# Reading a minibinder's interface with an Elysia integrase zinc-binding domain protein

The surface covered by this binder was a largely hydrophobic patch, bordered by charged side chains and assembled from helices, strands and loops. It belongs to an integrase zinc-binding domain-containing protein from Elysia. All structures and binding effects here came from computation, not experiment.

Target sequence: MVHQVSISEEKYKSLQEDTAKDPELNCLKSQIIQGWPENAKDVPNIIKKYWSMRDFLSIEDGLIVKNTAIIIPKSMQSLILDRLHESHQGIEKCLLKARENVFWIGMTKDVTDRVQTCSICEKNNKKSQQKESLLQHEMPS

Starting binder, 66 residues: NEEEEEKKKIIKEIRELMEEAEKLMKEVEEEEKKNGGGSRSIRRKRFMAIVYGFFAFLLILELQAQ

Predicted structure:
């Protein structure tokens, strides 16, 4: 049942369908349902990268959620990246908005790569260079 | 003009999604206080709030791209 407040049923169904077709996410869903082994070595290789975040994962309505973020199937990652980059904001602002709502392994790199190859975003990168320096001070590398 | 009207429509849609998500989270908080957490109803409401937040996020990106 959907009351059409402002969400597209078509986009929601597409997210569900693409998640169901994603081999990696299917394997991840199976692991979440059956429970995790005691050791990471017993996790299938395709999803071993999710081991460190396993306590934050759940499944609802065919989607996988990490905290407040929906895990995005591979087939839809470019769409999200395009929309993030079309806002023409610096790397830090794009990542801040994305992290609360979407997630996938390698998202930070993907956003950074997209912003660094866009001429409009290159202008905004110059503005955000000071913030990248601040991030280095706050986060151990 | 047409662009300003489209922006107003998108902003209204974002507001409605965020209000619905906030309403659901308030219901979750009240149910958790009365009955404790972990019910299927609480999980479902929390999840739908996440979905509405996700769609609001997509609309915010669309608005800022224009």
């Amino acid at each position: 049942m959907v009351h059409q407040v402002s969400i597209s049923e078509e986009k929601y169904k597409s997210l569900q369908e693409d998640t169901a077709k994603d081999p990696e996410l299917n394997c991840l869903k199976s692991q979440i349902i059956q429970g995790w082994p005691e050791n990471a070595k017993d996790v299938p290789n395709i999803i071993k990268k999710y081991w460190s975040m396993r306590d934050f994962l759940s499944i609802e309505d065919g989607l996988i959620v990490k905290n407040t973020a929906i895990i995005i199937p591979k087939s839809m990652q470019s769409l999200i990246l395009d929309r993030l980059h079309e806002s023409h904001q610096g790397i830090e602002k794009c990542l801040l908005k994305a992290r609360e709502n979407v997630f996938w392994i390698g998202m930070t790199k993907d956003v950074t790569d997209r912003v660094q190859t866009c001429s409009i975003c290159e202008k905004n990168n110059k503005k955000s260079q000071q913030k990248e320096s601040l991030l280095q001070h706050e986060m151990p590398s | 003009n047409e662009e300003e009207e489209e922006k107003k429509k998108i902003i209204k849609e974002i507001r409605e999604l965020m209000e619905e998500a906030e309403k659901l989270m308030k219901e979750v908080e009240e149910e958790e206080k009365k009955n404790g957490g972990g019910s299927r109803s609480i999980r479902r409401k929390r999840f739908m709030a996440i979905v509405y937040g996700f769609f609001a996020f997509l609309l915010i990106l669309e608005l800022q791209a224009q």

The binder's second helix made most of the starting contacts, reaching from target Glu60 and Asp61, past Tyr12, Ile70 and Val102, to Arg83 and Leu84. Its first helix touched target Ser6. Each mutant was built from and compared with the incumbent, the best design up to that point. All changes were to the binder.

## 1. Positions 17 and 57

With leucine 17 changed to isoleucine and phenylalanine 57 to tyrosine, the predicted outcome was a large loss against the starting design. Phe57 had nestled among target Leu84, Lys97, Ala98, Asn101 and Val102. Tyrosine kept only Lys97 and hydrogen-bonded to the target's Cys94 backbone, while residue 17 left target Ser6 and grazed Ser8. The binder shifted, perhaps because the hydroxyl suited that mostly nonpolar site poorly.

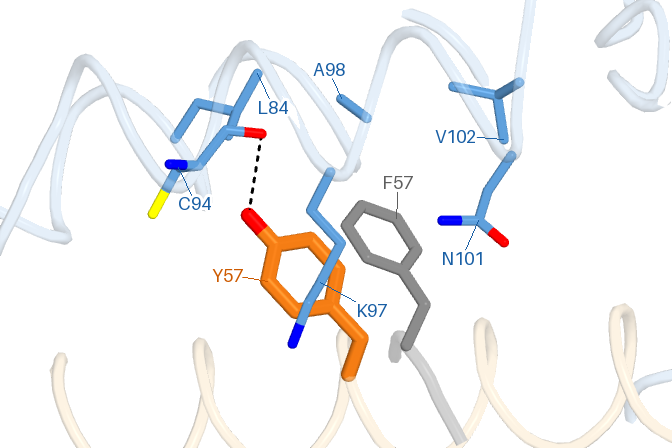
Phenylalanine 57 to tyrosine near target Leu84, Cys94, Lys97 and Val102, with the old side chain gray, the new one orange and target residues blue. Dashes in these pictures mark polar contacts in a single prediction; some don't hold up in repeat predictions, and the text doesn't count them.

## 2. Positions 9 and 55

On changing lysine 9 to glutamine and phenylalanine 55 to leucine, predicted binding went up, making this the incumbent. Leu55 still lay against target Lys11 and Tyr12 but exchanged Ile7 for Ser8. Gln9 brushed target Ile7, where lysine had made no lasting contact. The binder moved, giving up its Arg43 salt bridge to target Glu60, and binder Glu13 gained hydrogen bonds to the backbone of target Ile7 and Ser8. The smaller leucine may have allowed this seating, though neither change was tested alone.

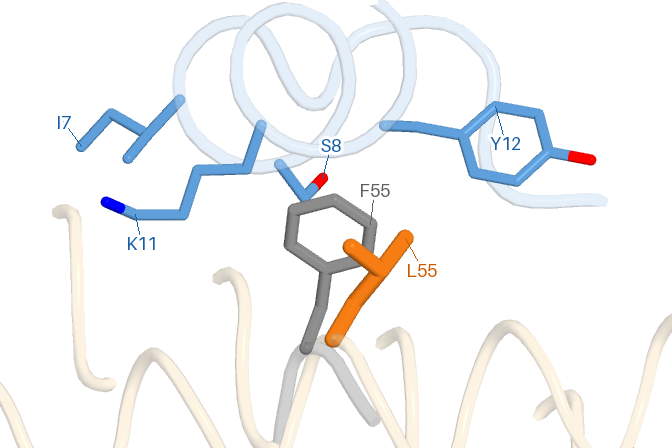
Phenylalanine 55 to leucine beside target Ile7, Ser8, Lys11 and Tyr12.

## 3. Positions 15, 50 and 55

The model estimated that arginine 15 to glutamine, isoleucine 50 to alanine and leucine 55 to phenylalanine together diminished binding sharply. Alanine scarcely reached target Thr68 and Ile70, which isoleucine had covered. Phe55 returned to target Ile7, the binder shifted, and its Glu13 lost the backbone hydrogen bonds. Position 15 stayed off the interface, so the other two changes were likelier causes.

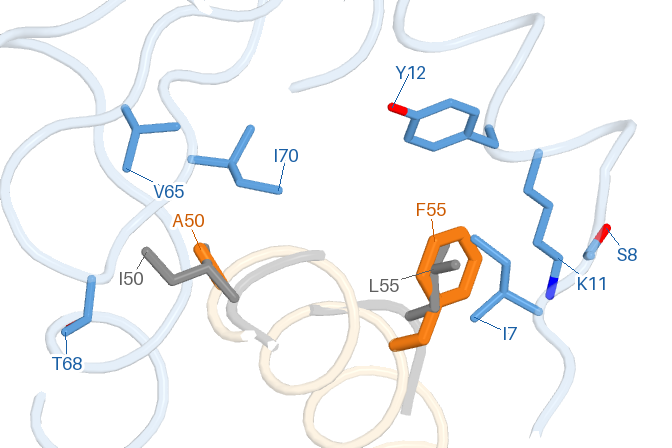
Leucine 55 to phenylalanine and isoleucine 50 to alanine, with target Ile7, Tyr12, Thr68 and Ile70.

## 4. Positions 55 and 60

Once leucine 55 became alanine and isoleucine 60 became valine, the predicted verdict was severe impairment. Ala55 left target Lys11 and Tyr12 and only skimmed Ser8; a methyl group was presumably too short to fill the space. Binder position 60 had no regular target contact either way.

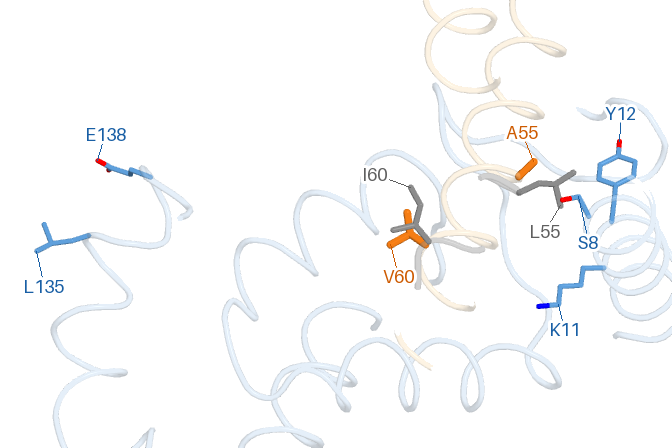
Leucine 55 to alanine and isoleucine 60 to valine, with target Ser8, Lys11, Tyr12, Leu135 and Glu138.

## 5. Positions 15, 17 and 47

For arginine 15 to isoleucine, leucine 17 to arginine and phenylalanine 47 to tyrosine, the computed result was a heavy loss. Tyr47 preserved phenylalanine's packing on target Glu60, Asp61 and Val65 and added a hydrogen bond to target Tyr12. However, the binder shifted, parting its Leu55 from target Lys11 and its Leu58 from target Ile80. Neither Ile15 nor Arg17 engaged the target. An extra hydrogen bond did not guarantee a better design.

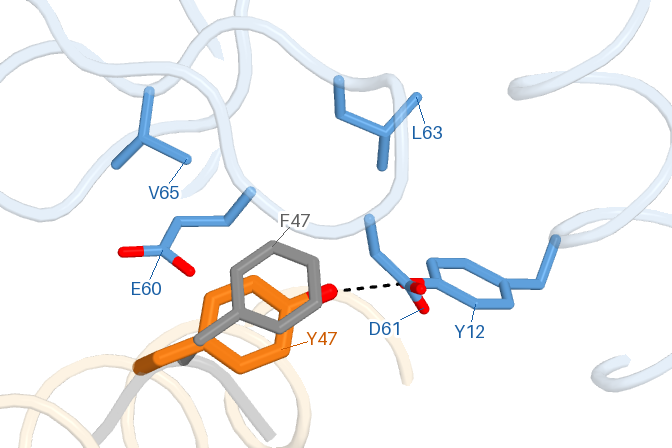
Phenylalanine 47 to tyrosine among target Tyr12, Glu60, Asp61 and Val65.

## 6. Positions 47, 59 and 65

With phenylalanine 47 to tryptophan, leucine 59 to lysine and alanine 65 to methionine, expected binding fell steeply. The bulkier ring at 47 lost target Val65. Lys59 gave up leucine's packing on target Ile7 and Lys11, possibly repelled by the latter's like charge. Met65 lay on target Arg83 instead of Glu86. The whole binder moved, and the blame could not be divided.

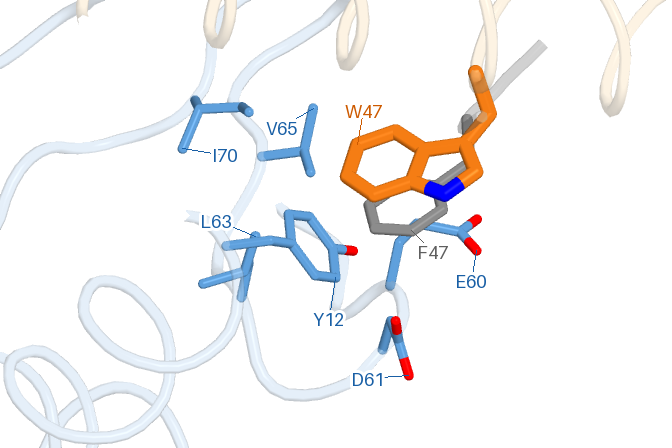
Phenylalanine 47 to tryptophan near target Glu60, Asp61 and Val65.

## 7. Positions 16 and 44

By the model's estimate, glutamate 16 to leucine plus arginine 44 to asparagine weakened binding. Arg44 had formed salt bridges with target Glu60 and Asp61, and the short, neutral asparagine held neither. Leu16's new, faint touch on target Gln4 apparently did not compensate.

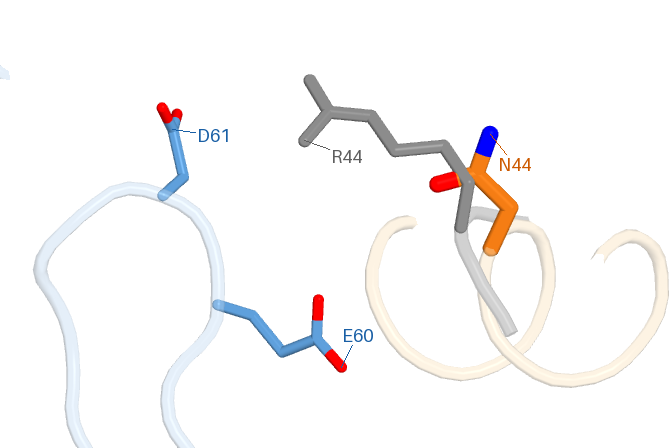
Arginine 44 to asparagine opposite target Glu60 and Asp61.

## 8. Positions 47 and 55

Introducing phenylalanine 47 to valine and leucine 55 to isoleucine brought a verdict of major predicted impairment. Val47 kept target Glu60 but lost Asp61 and Val65, and Ile55 lost target Lys11. Both replacements were hydrophobic but branch close to the backbone, suggesting that reach and shape mattered too.

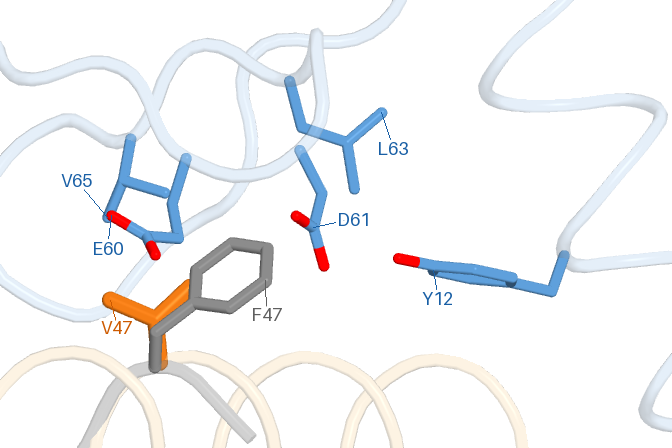
Phenylalanine 47 to valine beside target Glu60, Asp61 and Val65.

## 9. Positions 11, 17 and 47

The modelled outcome of isoleucine 11 to glutamine, leucine 17 to alanine and phenylalanine 47 to isoleucine was a large loss. Like valine, Ile47 retained only target Glu60, and nearby binder Ile50 came off target Ile70. Neither Gln11 nor Ala17 held the target, although removing those hydrophobic side chains could have loosened the binder's own fold.

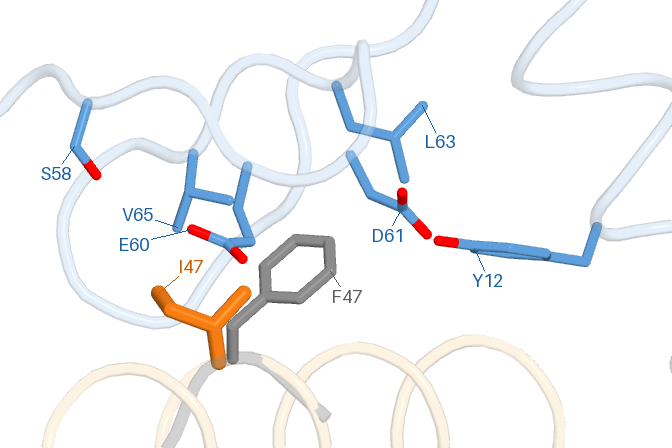
Phenylalanine 47 to isoleucine with target Tyr12, Glu60, Asp61 and Val65.

## 10. Positions 54, 58 and 59

After phenylalanine 54 to tyrosine, leucine 58 to methionine and leucine 59 to asparagine, predicted binding rose, and this mutant became the incumbent. Tyr54 kept the ring's packing on target Leu15, Ile70, Ile72 and Val102, and Met58 kept target Lys11 and Ile80. Asn59 left target Ile7 but hydrogen-bonded to Ser8 and Lys11 while still packing on the lysine. A small amide plausibly suited that polar rim, but the three changes shared the credit.

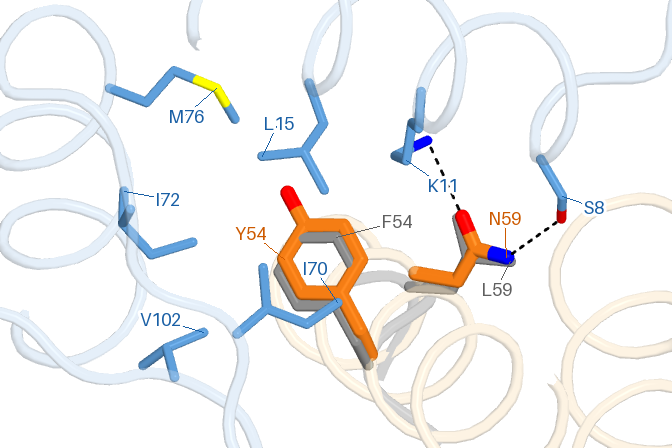
Phenylalanine 54 to tyrosine and leucine 59 to asparagine, with target Ser8, Lys11, Leu15, Ile70 and Val102.

## 11. Positions 13 and 61

The calculation had glutamate 13 to aspartate and leucine 61 to glutamine reducing binding. Aspartate has the same charge but is a carbon shorter, and it lost the hydrogen bonds to target Ile7 and Ser8. Gln61 stayed on target Arg83 but let go of Leu84, probably a better partner for a nonpolar side chain.

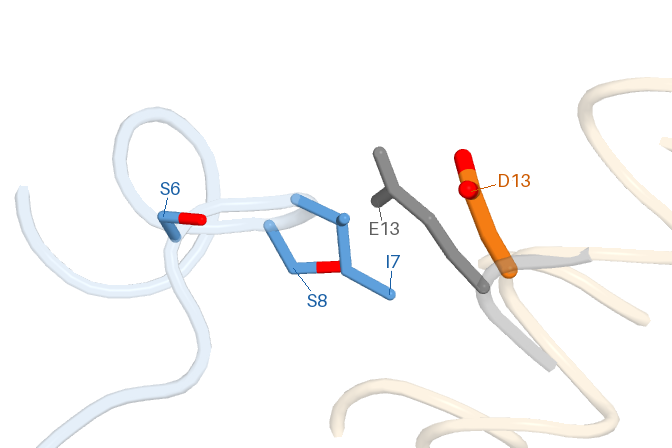
Glutamate 13 to aspartate beside target Ser6, Ile7 and Ser8.

## 12. Positions 9, 44 and 54

With glutamine 9 to valine, arginine 44 to asparagine and tyrosine 54 to isoleucine, the computed verdict was serious impairment. Ile54 kept target Ile70 and Val102 and picked up Asn101, but lost Leu15 and Ile72, suggesting that a ring spanned this pocket better. Val9 left target Ile7, and Asn44 again formed no salt bridges, although binder Arg43 took up target Glu60.

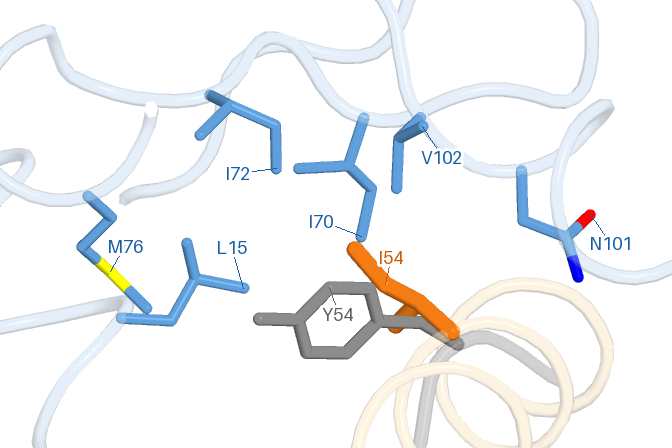
Tyrosine 54 to isoleucine among target Leu15, Ile70, Ile72, Asn101 and Val102.

## 13. Positions 9, 13 and 55

Glutamine 9 to glutamate, glutamate 13 to aspartate and leucine 55 to lysine came out as a predicted loss. Both Glu9 and Asp13 disengaged from the target's Ile7 region. Lys55 still lay on target Ser8 and Tyr12 but no longer on Lys11, perhaps through charge repulsion. Binder Asn59 also lost its hydrogen bond to target Ser8.

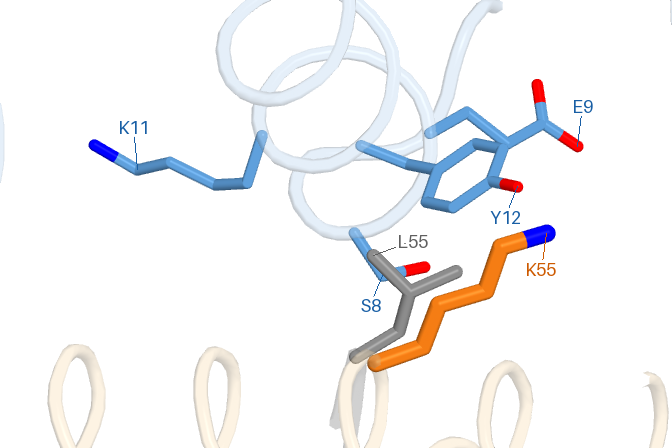
Leucine 55 to lysine near target Ser8, Glu9, Lys11 and Tyr12.

## 14. Positions 44 and 57

When arginine 44 became glutamine and phenylalanine 57 became leucine, modelled binding went down. Neutral Gln44 missed the target's acidic pair. Leu57 retained target Ala98 and Val102 but lost Ile80, Leu84, Lys97 and Asn101. The binder settled differently, bringing its Ile14 and Met18 onto target Cys94 but breaking its Glu13 backbone hydrogen bonds.

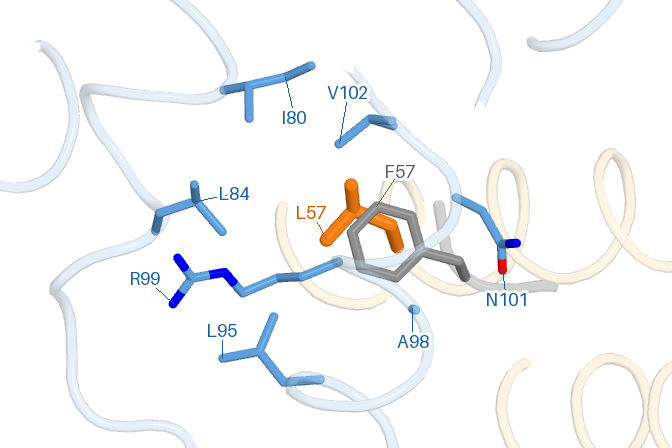
Phenylalanine 57 to leucine with target Ile80, Leu84, Ala98, Asn101 and Val102.

## 15. Positions 44, 55 and 62

The model judged that arginine 44 to methionine, leucine 55 to methionine and glutamate 62 to tyrosine greatly diminished binding. It could not place this mutant reliably, so the new contacts were unknown. The changes removed the charges that had paired Arg44 with target Glu60 and Asp61, and Glu62 with target Lys11, which may have left the helix poorly anchored.

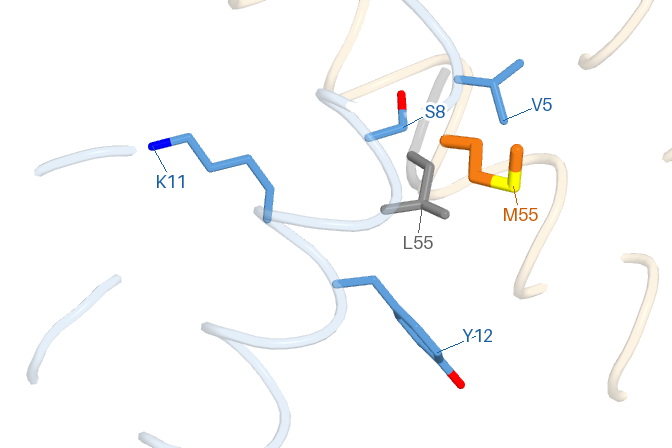
Leucine 55 to methionine near target Ser8, Lys11 and Tyr12.

## 16. Positions 9, 17 and 50

For glutamine 9 to lysine, leucine 17 to glutamine and isoleucine 50 to phenylalanine, the predicted verdict was impairment. Phe50 kept target Thr68 but traded Ile70 for Val65. Lys9 left target Ile7, and Gln17 lost leucine's slight touch on target Ser8. Since alanine had also lost its hold on target Ile70, position 50 seemed to prefer an intermediate size.

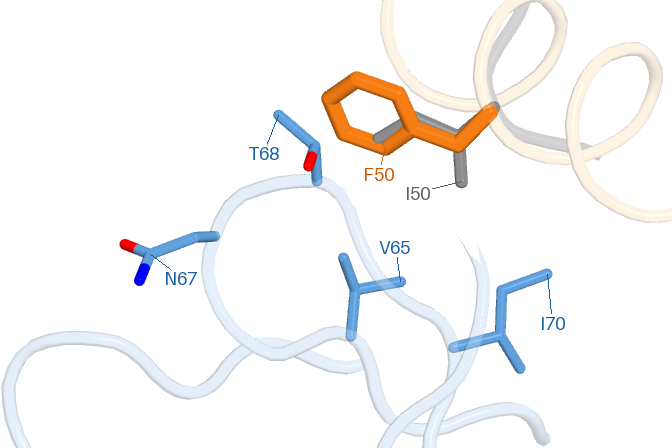
Isoleucine 50 to phenylalanine beside target Val65, Thr68 and Ile70.

## 17. Positions 57 and 65

The computed outcome of phenylalanine 57 to leucine with alanine 65 to serine was a loss. Leu57 again held only target Ala98 and Val102, while Ser65 left target Glu86 and brushed Arg83. Binder Glu13 again lost its backbone hydrogen bonds. Seeing this with Arg44 intact strengthened the inference that leucine underfilled the site.

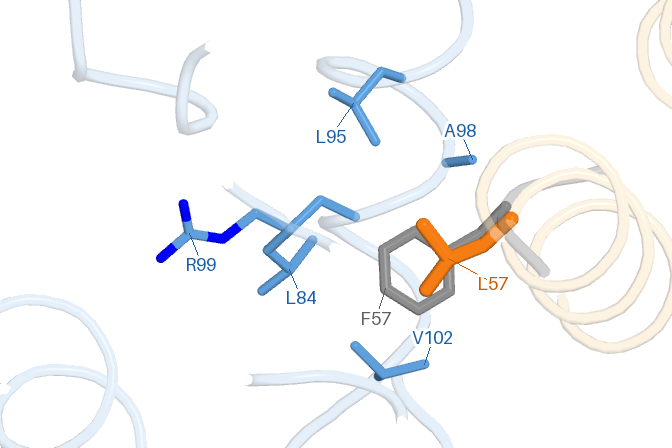
Phenylalanine 57 to leucine near target Leu84, Ala98 and Val102, with the old binder superimposed on the new pose.

## The resulting design

Mutant 10 was the overall best, with a confidently modelled interface and a predicted standing far above the start. It carried Gln9 and Leu55 from mutant 2, plus Tyr54, Met58 and Asn59.

Final sequence: NEEEEEKKQIIKEIRELMEEAEKLMKEVEEEEKKNGGGSRSIRRKRFMAIVYGYLAFMNILELQAQ

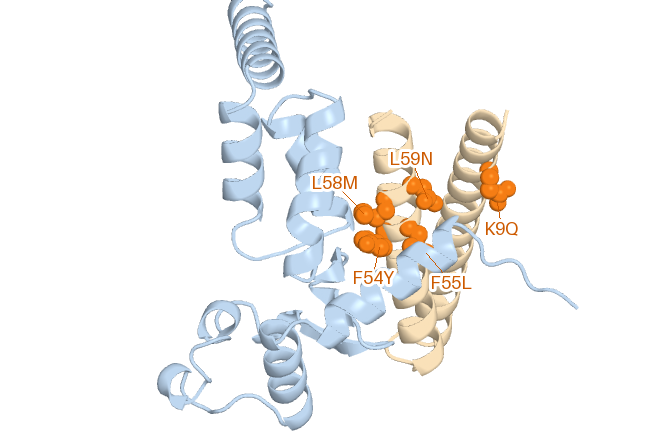
The final complex, with the target pale blue, the binder pale orange and side chains differing from the start as orange spheres.

## What this target wanted

Every mutant combined changes, so these preferences are inferences. The predictions favored a hydrophobic face on the binder's second helix, closely matched in shape: phenylalanine at 47 against target Val65, isoleucine at 50 against Ile70, an aromatic ring at 54 reaching Leu15 and Ile72, and phenylalanine at 57 between Leu84 and Val102. Leucine suited 55, beside target Lys11 and Tyr12, and 61, beside Leu84. Either leucine or methionine at 58 covered target Ile80.

Around that face, they favored complementary polar groups: arginine at 44 for target Glu60 and Asp61, asparagine at 59 for Ser8 and Lys11, and glutamate at 62 for Lys11. On the first helix, glutamate at 13 reached the target backbone where aspartate could not, and glutamine at 9 rested on target Ile7.

The predictions argued against replacing the rings at 47, 54 or 57 with aliphatic side chains, enlarging 47 or 57, neutralizing 44, or placing lysine next to target Lys11. They favored a new hydrogen bond when the surrounding packing survived, and disfavored those that came at its expense.